# Side-chain changes in a nanobody against a Streptomyces primase/polymerase

Our target is the DNA primase/polymerase bifunctional N-terminal domain-containing protein from Streptomyces.

Target sequence: MAHGTAPARKLSAVQPLEPEPGVLVHPASDRRLAVEHWLLSTEPRERHSQIRAEWNEYGVALLPLGTLFSAVRLPGALIQALAPSREPQDIDPFLEESLQGPVICDPRGSRYYALVPASVPRTWRQAVDDWRTHDVDCLGRDAYLGVPRVDAVEPRPNESYWSVPMPSAAMLCQPLQVARLIAAGAHRLAEIAEQADDMHARLRSAGVLLDPPPRPER

Starting nanobody, numbered sequentially along the chain: EVQLLESGGGLVQPGGSLRLSCAASGFNLREYFISWVRQAPGKGPEWVSGIFPLFNRIYYADSVQGRFTISRDNSKNTLYLQMNSLRAEDTAVYYCARNAGRFSFRPGDLRDFDSRGQGTLVTVSS

Here is the predicted structure of the unmutated complex.
């Protein structure tokens, strides 16, 4: 009964258009339809019914990367180091302001995917290689991404959603803005780690903590 | 909560067959990229095969293409690997592994897996 999901914030103040008497058209739903059609074009027309079935049944469809768009996978810790809080209602507007392009959040892996031009894995290779030292990966050819339904714009437990919806068909994050976010996040994480090391040293000298445990990976 | 339990390993002669099973609990196997990964003694892990959720998008490493078959029984929440025409180089501990996210996958990139079982040993020897 109730339509429980409010429109995305960038859709506020948009009024229906009346191109013909008695016919109302919502510009926000036209944009979502155009984005959906553009996303479908990553696959041949023969597969579109399968992709729509995936969206309908599971809320997510598996789309290939590297032809129409690629993705920069960002660890949640990097984003949380920069954002006003760890809550989606603070993170998502921060990402929208920082990247001004589409971002998918997968909460199960605590990961964000900034959608970028398809060529970025090739044309930004040195940066991509450097990003790996910060657990950032650029996914292109030979990779696949679960892309949520275009109307999945609200966070829900354990479900992928659009942290930042695609503003219009084919509008993607600018690689330079993604690179700036990564650099800022990596810097902030290094600061946090230094602060934690200083705190541990102070607490050990005060007799509060024992020596650090051995470092097994995990 | 999340658990994966591999079984079906053993000693087999070259050219023989084995069927591995991976029982999953704490999550719905159907919703994740699930893979078989193996690790031979003294070597790093090697991705073997994976199955995407919801559709028959199945991939195999070149080294096992045509000999191994991955499958999934959603009603039993169990993943299988049928291994035929086994060779000595197939000797390894075999694990099933779940992708950390819902659906991002690149063959050979093992950083994406957040869960695996303890493994089951397959030895191919005369």
């Amino acid at each position: 009964m109730a339509h429980g999901t409010a429109p995305a914030r960038k859709l506020s103040a948009v009024q229906p258009l009346e191109p013909e008497p008695g016919v109302l058209v919502h510009p926000a739903s036209d944009r979502r339809l155009a984005v959906e059609h553009w996303l479908l074009s990553t696959e041949p027309r023969e597969r579109h019914s399968q992709i729509r079935a995936e969206w309908n049944e599971y809320g997510v469809a598996l789309l290939p990367l590297g032809t129409l768009f690629s993705a920069v996978r960002l660890p949640g810790a990097l984003i949380q180091a920069l954002a006003p809080s760890r809550e989606p209602q603070d993170i998502d507007p921060f990402l929208e302001e920082s990247l001004q392009g589409p971002v998918i959040c997968d909460p199960r892996g605590s990961r964000y995917y900034a959608l970028v031009p398809a060529s970025v894995p090739r044309t930004w290779r040195q940066a991509v290689d450097d990003w790996r030292t910060h657990d950032v990966d650029c996914l292109g050819r030979d990779a696949y991404l679960g892309v949520p339904r275009v109307d999945a714009v609200e966070p829900r437990p354990n479900e992928s959603y659009w942290s930042v919806p695609m503003p219009s068909a084919a509008m993607l994050c600018q690689p330079l803005q993604v690179a700036r976010l990564i650099a800022a996040g990596a810097h902030r994480l290094a600061e946090i780690a230094e602060q934690a090391d200083d705190m541990h040293a102070r607490l050990r000298s005060a007799g509060v903590l024992l020596d650090p445990p051995p470092r097994p990976e995990r | 909560e999340v658990q994966l339990l591999e079984s079906g390993g053993g000693l087999v002669q070259p050219g023989g067959s084995l069927r591995l099973s991976c029982a999953a609990s704490g999550f719905n196997l159907r919703e994740y990229f699930i893979s078989w990964v193996r690790q031979a003694p003294g070597k790093g892990p090697e991705w073997v095969s994976g199955i995407f959720p919801l559709f028959n998008r199945i991939y195999y490493a070149d080294s096992v293409q045509g000999r191994f078959t991955i499958s999934r029984d959603n009603s039993k929440n169990t993943l299988y690997l049928q291994m035929n025409s086994l060779r000595a180089e197939d000797t390894a501990v075999y694990y099933c592994a779940r992708n950390a996210g819902r659906f991002s996958f690149r063959p050979g990139d093992l950083r994406d897996f957040d869960s695996r079982g303890q493994g089951t040993l397959v030895t191919v020897s005369s």

Every structure and every verdict on binding here comes from computation, with nothing measured.

## Trial 1: Phe52His

Applied to this binder, Phe52His is predicted to be neutral for binding. In CDR2, phenylalanine rests against the target's Leu62 and Tyr144. Histidine keeps only Leu62, while binder Phe103 picks up target Asp106, which may compensate. The starting sequence remains our working design.

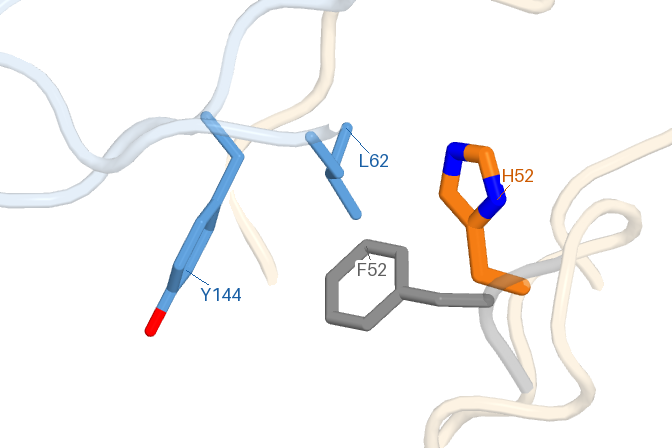
Phe52His, with the old side chain gray, the new one orange, and target Leu62 and Tyr144 blue. These views use one predicted model apiece and draw its polar contacts as dashes; the description keeps to bonds found in a majority of the models.

## Trial 2: Arg30His

Introducing Arg30His keeps the predicted affinity about the same. This CDR1 arginine only grazes target Tyr58, and histidine finds no lasting contact, so there seems little to lose. We keep arginine.

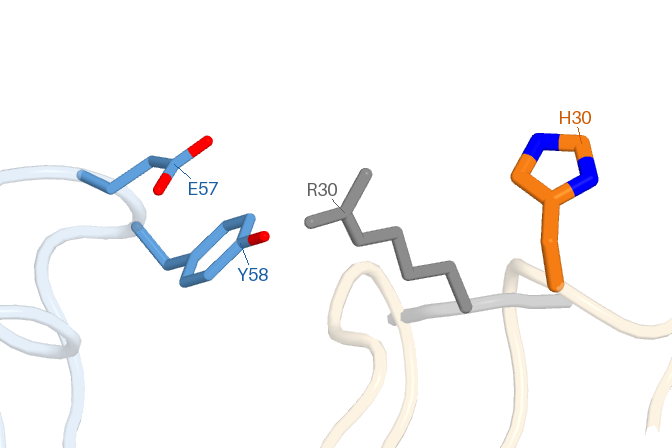
Arg30His with target Glu57 and Tyr58.

## Trial 3: Phe105Leu

Phe105Leu leaves the modelled complex about as stable as before. Both residues hydrogen-bond from CDR3 to target Tyr144, backbone to backbone. That bond needs no aromatic ring, which may explain the tolerance, although binder Phe55 slips off target Leu62. Phenylalanine stays.

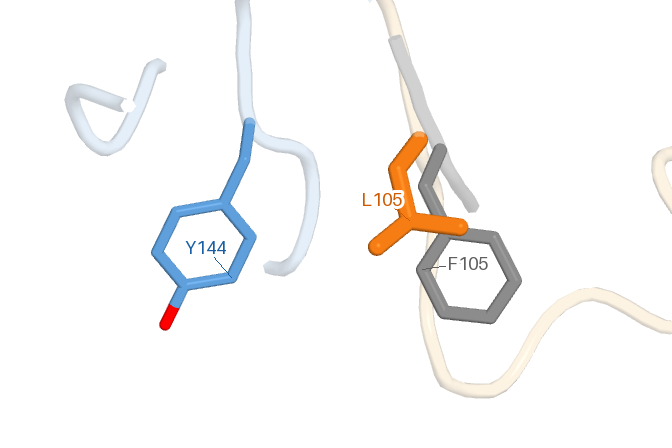
Phe105Leu with target Tyr144.

## Trial 4: Phe55Arg

Phe55Arg is predicted to be neutral for binding. Phenylalanine lies against target Glu54 and Leu62. Arginine instead leans on target Tyr58, hydrogen-bonds to its backbone and forms a salt bridge with Glu159. Elsewhere the binder gains some packing, but its Arg57 loses a hydrogen bond to target Leu62. It looks like an even trade, and we keep phenylalanine.

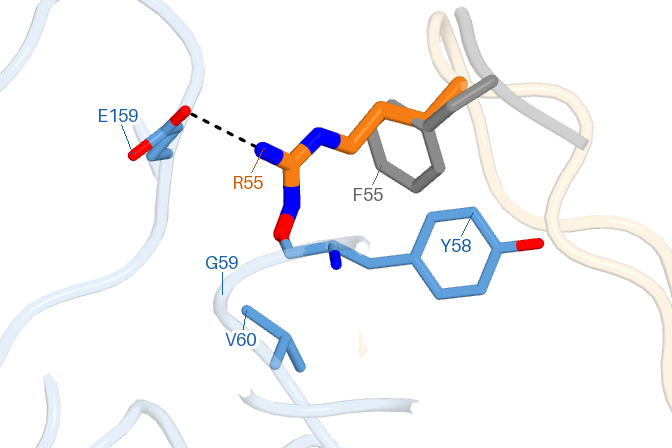
Phe55Arg with target Tyr58 and Glu159, the old binder laid onto the new pose.

## Trial 5: Arg106Tyr

Introducing Arg106Tyr sharply lowers the predicted affinity. This CDR3 arginine forms a salt bridge with target Asp137, hydrogen-bonds to the backbone of Cys138 and touches Leu139. The tyrosine variant cannot be placed reliably, so we cannot read its contacts. Losing the positive charge is one plausible cause, and arginine stays.

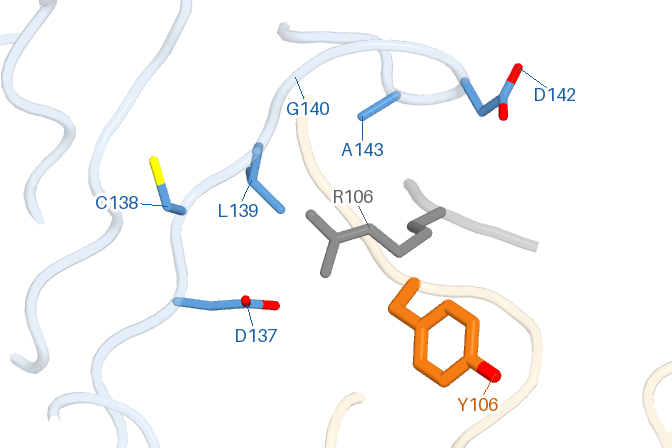
Arg106Tyr with target Asp137, Cys138 and Leu139, the variant laid onto the earlier design's pose.

## Trial 6: Ala100Leu

Ala100Leu leaves the computed stability essentially unchanged. Alanine just brushes target Arg111, and the longer leucine settles against it. Extra nonpolar contact with this charged residue apparently buys little, so we keep alanine.

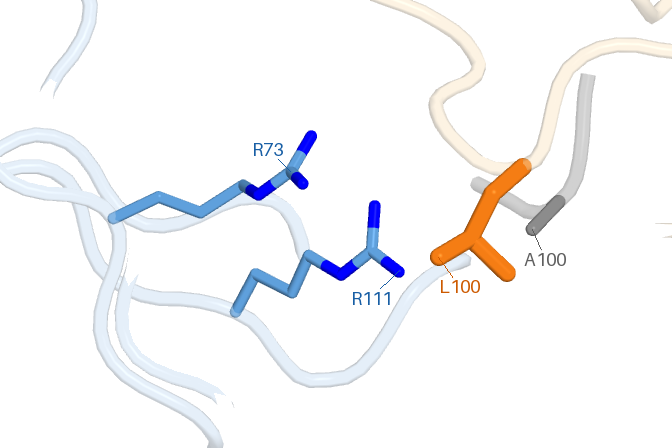
Ala100Leu with target Arg73 and Arg111, the old binder laid onto the new pose.

## Trial 7: Gly101Glu

Applied to this binder, Gly101Glu is predicted to be highly beneficial for binding. Glycine has no steady partner here in CDR3. Glutamate reaches the target's strand residues Arg73 and Arg111, forming a salt bridge with the latter.

There are costs: target Asp106 carries a like charge nearby, and binder Arg106 loses its hydrogen bond to target Cys138. Placing an acid among these arginines appears to outweigh both. Glu101 enters the working design.

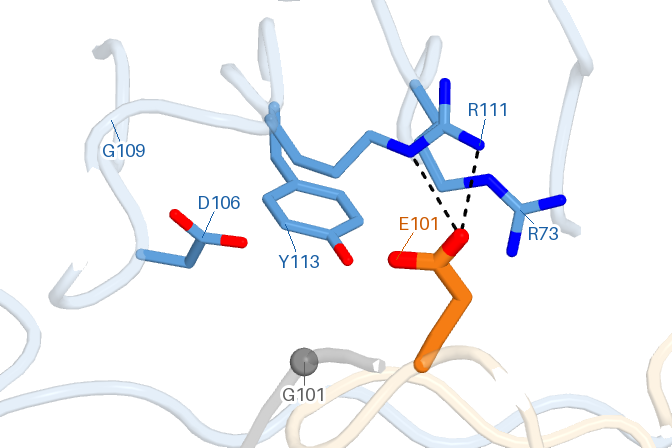
Gly101Glu with target Arg73, Asp106 and Arg111.

## Trial 8: Arg57Lys

Introducing Arg57Lys lowers the predicted affinity. In the working design, this CDR2 arginine forms salt bridges with target Glu43 and Glu54, touches Leu62 and hydrogen-bonds to its backbone. Lysine holds only Glu54, and binder Leu54 also lets go of target Tyr58. Charge alone seems insufficient, perhaps because arginine's broad guanidinium group can serve several partners at once. We keep arginine.

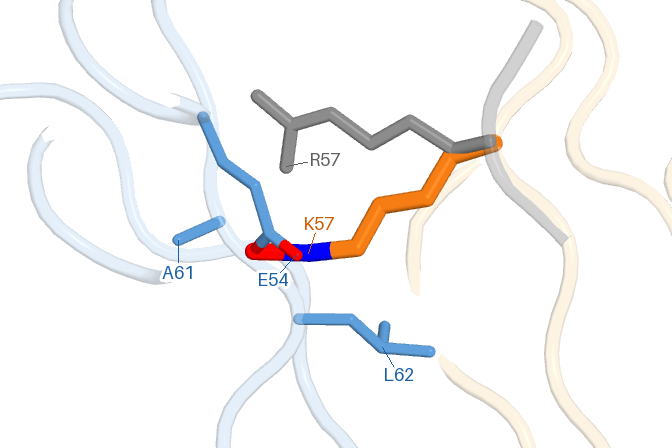
Arg57Lys with target Glu54 and Leu62, the old binder laid onto the new pose.

## Trial 9: Phe103Pro

Phe103Pro strongly destabilizes the modelled complex. Packing shifts from target Val60 and Pro107 to Asp106, Tyr113 and Gly146, while the backbone hydrogen bond with Gly146 survives. Elsewhere, target Arg73 loses its packing with binder Glu101 and its salt bridge with binder Asp112. Proline restricts the backbone, so it may distort how CDR3 sits. The working design is unchanged.

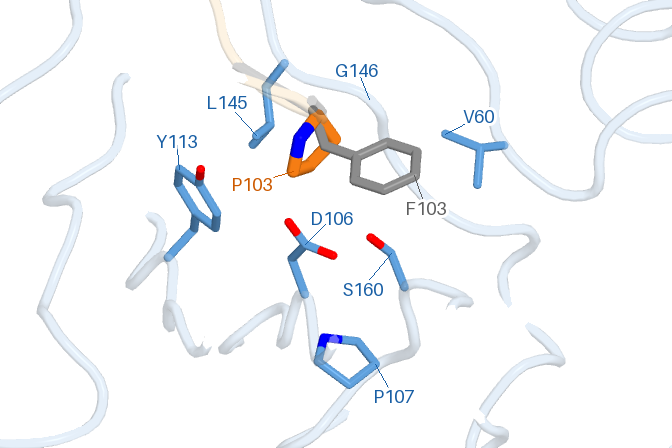
Phe103Pro with target Val60, Asp106, Pro107, Tyr113 and Gly146.

## Trial 10: Ser104Trp

Ser104Trp is predicted to be highly detrimental to binding. Serine hydrogen-bonds to target Arg73 and Tyr113. Tryptophan keeps the Tyr113 bond and presses against both residues, plus target Leu139 and Leu145. However, the Arg73 hydrogen bond goes, as does the packing of binder Glu101 against target Arg111. The large ring probably crowds this spot, and serine stays.

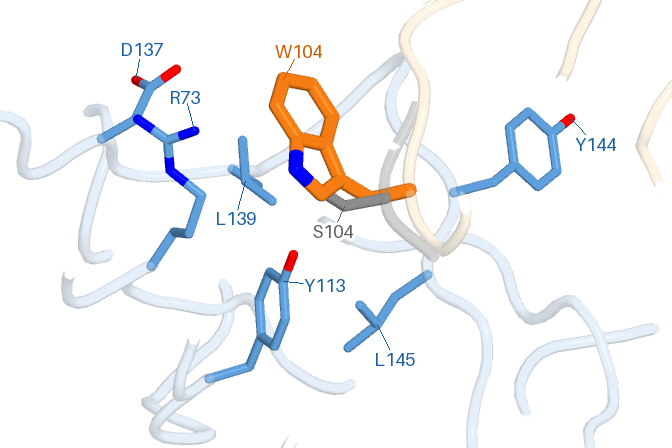
Ser104Trp with target Arg73, Tyr113, Leu139 and Leu145.

## Trial 11: Phe103Ser

Introducing Phe103Ser raises the predicted affinity. Serine gives up the ring's contacts with target Val60 and Pro107, but hydrogen-bonds to Asp106, Arg108 and Ser160 and retains the Gly146 backbone bond. Binder Glu101 also gains a salt bridge with target Arg73.

Compare proline, which likewise touches target Asp106 and Tyr113. The difference plausibly lies in serine's hydroxyl and freer backbone, which suit these polar neighbours. We carry Ser103 forward with Glu101.

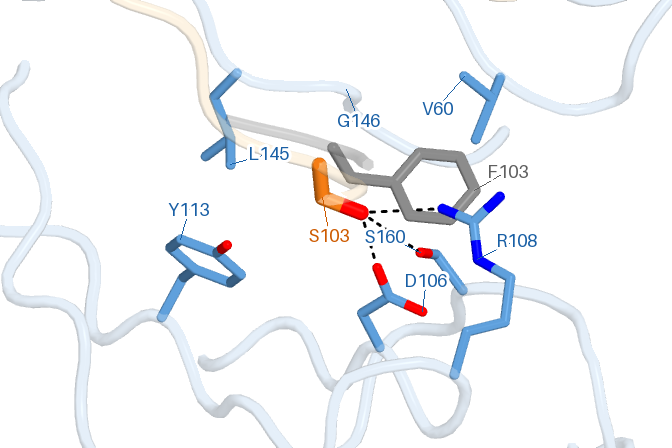
Phe103Ser with target Asp106, Arg108, Gly146 and Ser160.

## Trial 12: Leu54Asp

Leu54Asp destabilizes the modelled complex. The binder's leucine lies against Tyr58, on a target helix, and hydrogen-bonds to it through its own backbone. Aspartate only skims target Tyr58 and Arg108. A short, charged side chain is probably a poor substitute for a nonpolar one beside that ring. We keep leucine.

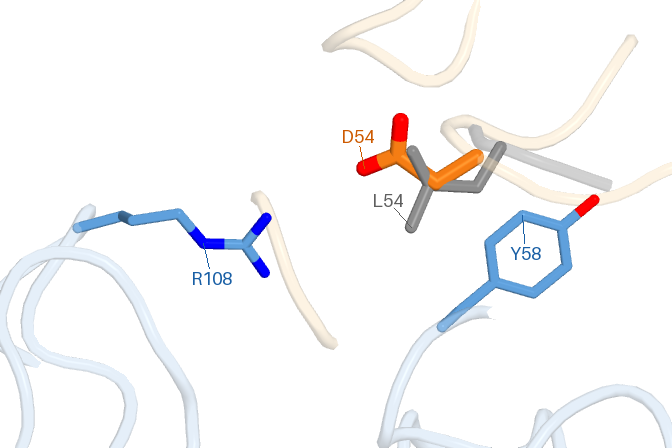
Leu54Asp with target Tyr58 and Arg108.

## Trial 13: Ser104Met

Applied to the working design, Ser104Met is predicted to be highly detrimental to binding. Methionine touches target Tyr113 and Leu139 but loses serine's hydrogen bonds to Arg73 and Tyr113. Binder Phe52, Leu54 and Phe105 lose contacts too. Together with tryptophan, this suggests that the position needs a small, polar side chain. Serine stays.

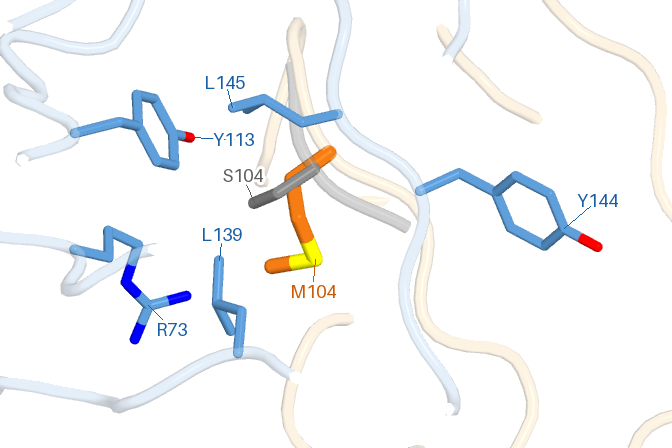
Ser104Met with target Arg73, Tyr113 and Leu139.

## Trial 14: Arg106His

Introducing Arg106His lowers the predicted affinity. Histidine keeps arginine's contact with target Ala143 and adds Asp142, but the salt bridge to Asp137 disappears. Histidine is mostly uncharged at neutral pH, as is tyrosine, so both replacements point toward the value of that charge pair. We keep arginine.

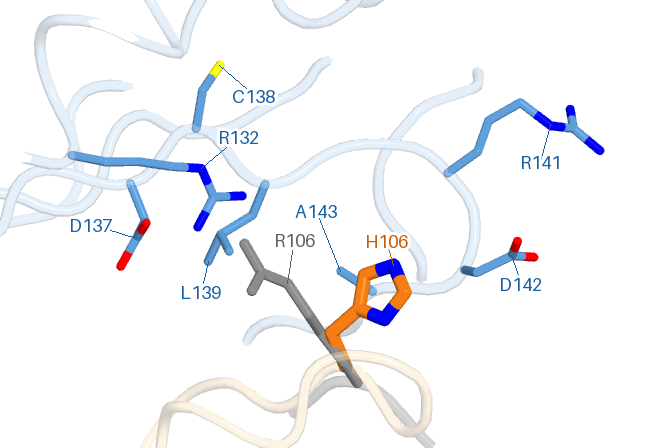
Arg106His with target Asp137, Asp142 and Ala143.

## Trial 15: Leu29Phe

Leu29Phe stabilizes the modelled complex. Neither residue makes steady contact from this CDR1 position, so direct contacts do not explain the gain. Elsewhere, binder Glu31 gains a salt bridge with target Arg108, and binder Phe105 settles against target Tyr144, while binder Phe52, Phe55 and Arg102 shed contacts. The larger side chain may reposition the loops. Phe29 joins the working design.

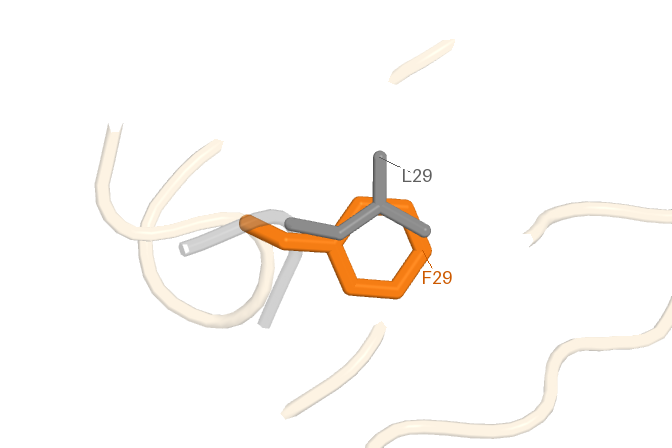
Leu29Phe, with no target residue close enough to be drawn.

## Trial 16: Arg102His

Arg102His is predicted to be neutral for binding. Arginine lies against target Arg108 and hydrogen-bonds to its backbone, despite their like charges. Histidine keeps the packing while dropping both the bond and the repulsion, which may roughly cancel. Arginine stays.

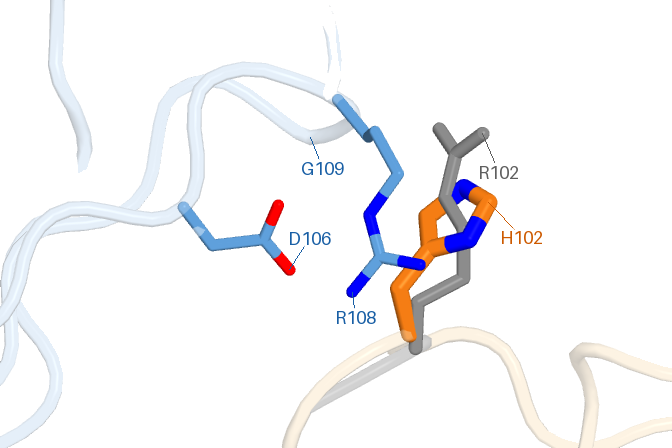
Arg102His with target Asp106, Arg108 and Gly109.

## Leu29Phe, Gly101Glu and Phe103Ser together

The best design in this series carries these three changes. Its interface is modelled with confidence, and it is predicted to bind far better than the start.

Final sequence: EVQLLESGGGLVQPGGSLRLSCAASGFNFREYFISWVRQAPGKGPEWVSGIFPLFNRIYYADSVQGRFTISRDNSKNTLYLQMNSLRAEDTAVYYCARNAERSSFRPGDLRDFDSRGQGTLVTVSS

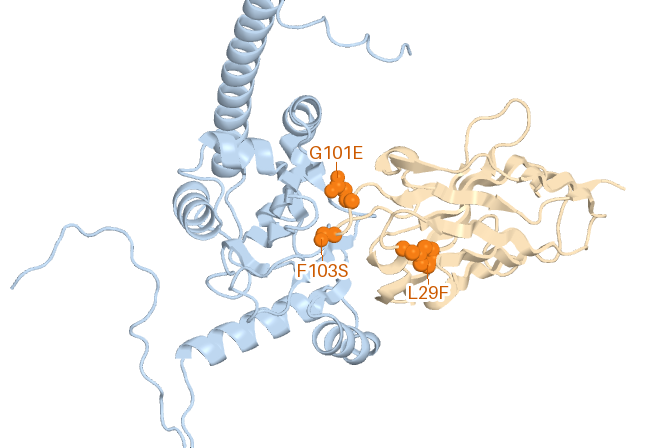
The whole final complex, with the target pale blue, the binder pale orange and the side chains that differ from the start as orange spheres.

## What this target wants from a binder

In CDR3, the predictions favor matched charges and small polar side chains. They favor glutamate at 101, facing target Arg73 and Arg111, and arginine at 106, reaching target Asp137. Between them, serine at 103 bonds to target Asp106, Arg108 and Ser160, and serine at 104 to target Tyr113. The binder's backbone at 103 and 105 pairs with target Gly146 and Tyr144.

In CDR2, they favor nonpolar leucine at 54 against target Tyr58, and arginine at 57 for target Glu54 and Leu62. In CDR1, phenylalanine at 29 seems to help indirectly. Binder positions 30, 52, 55, 100, 102 and 105 each tolerate the one alternative tried.

The predictions argue against bulk at binder position 104, proline at 103, aspartate at 54, lysine at 57 and loss of the positive charge at 106.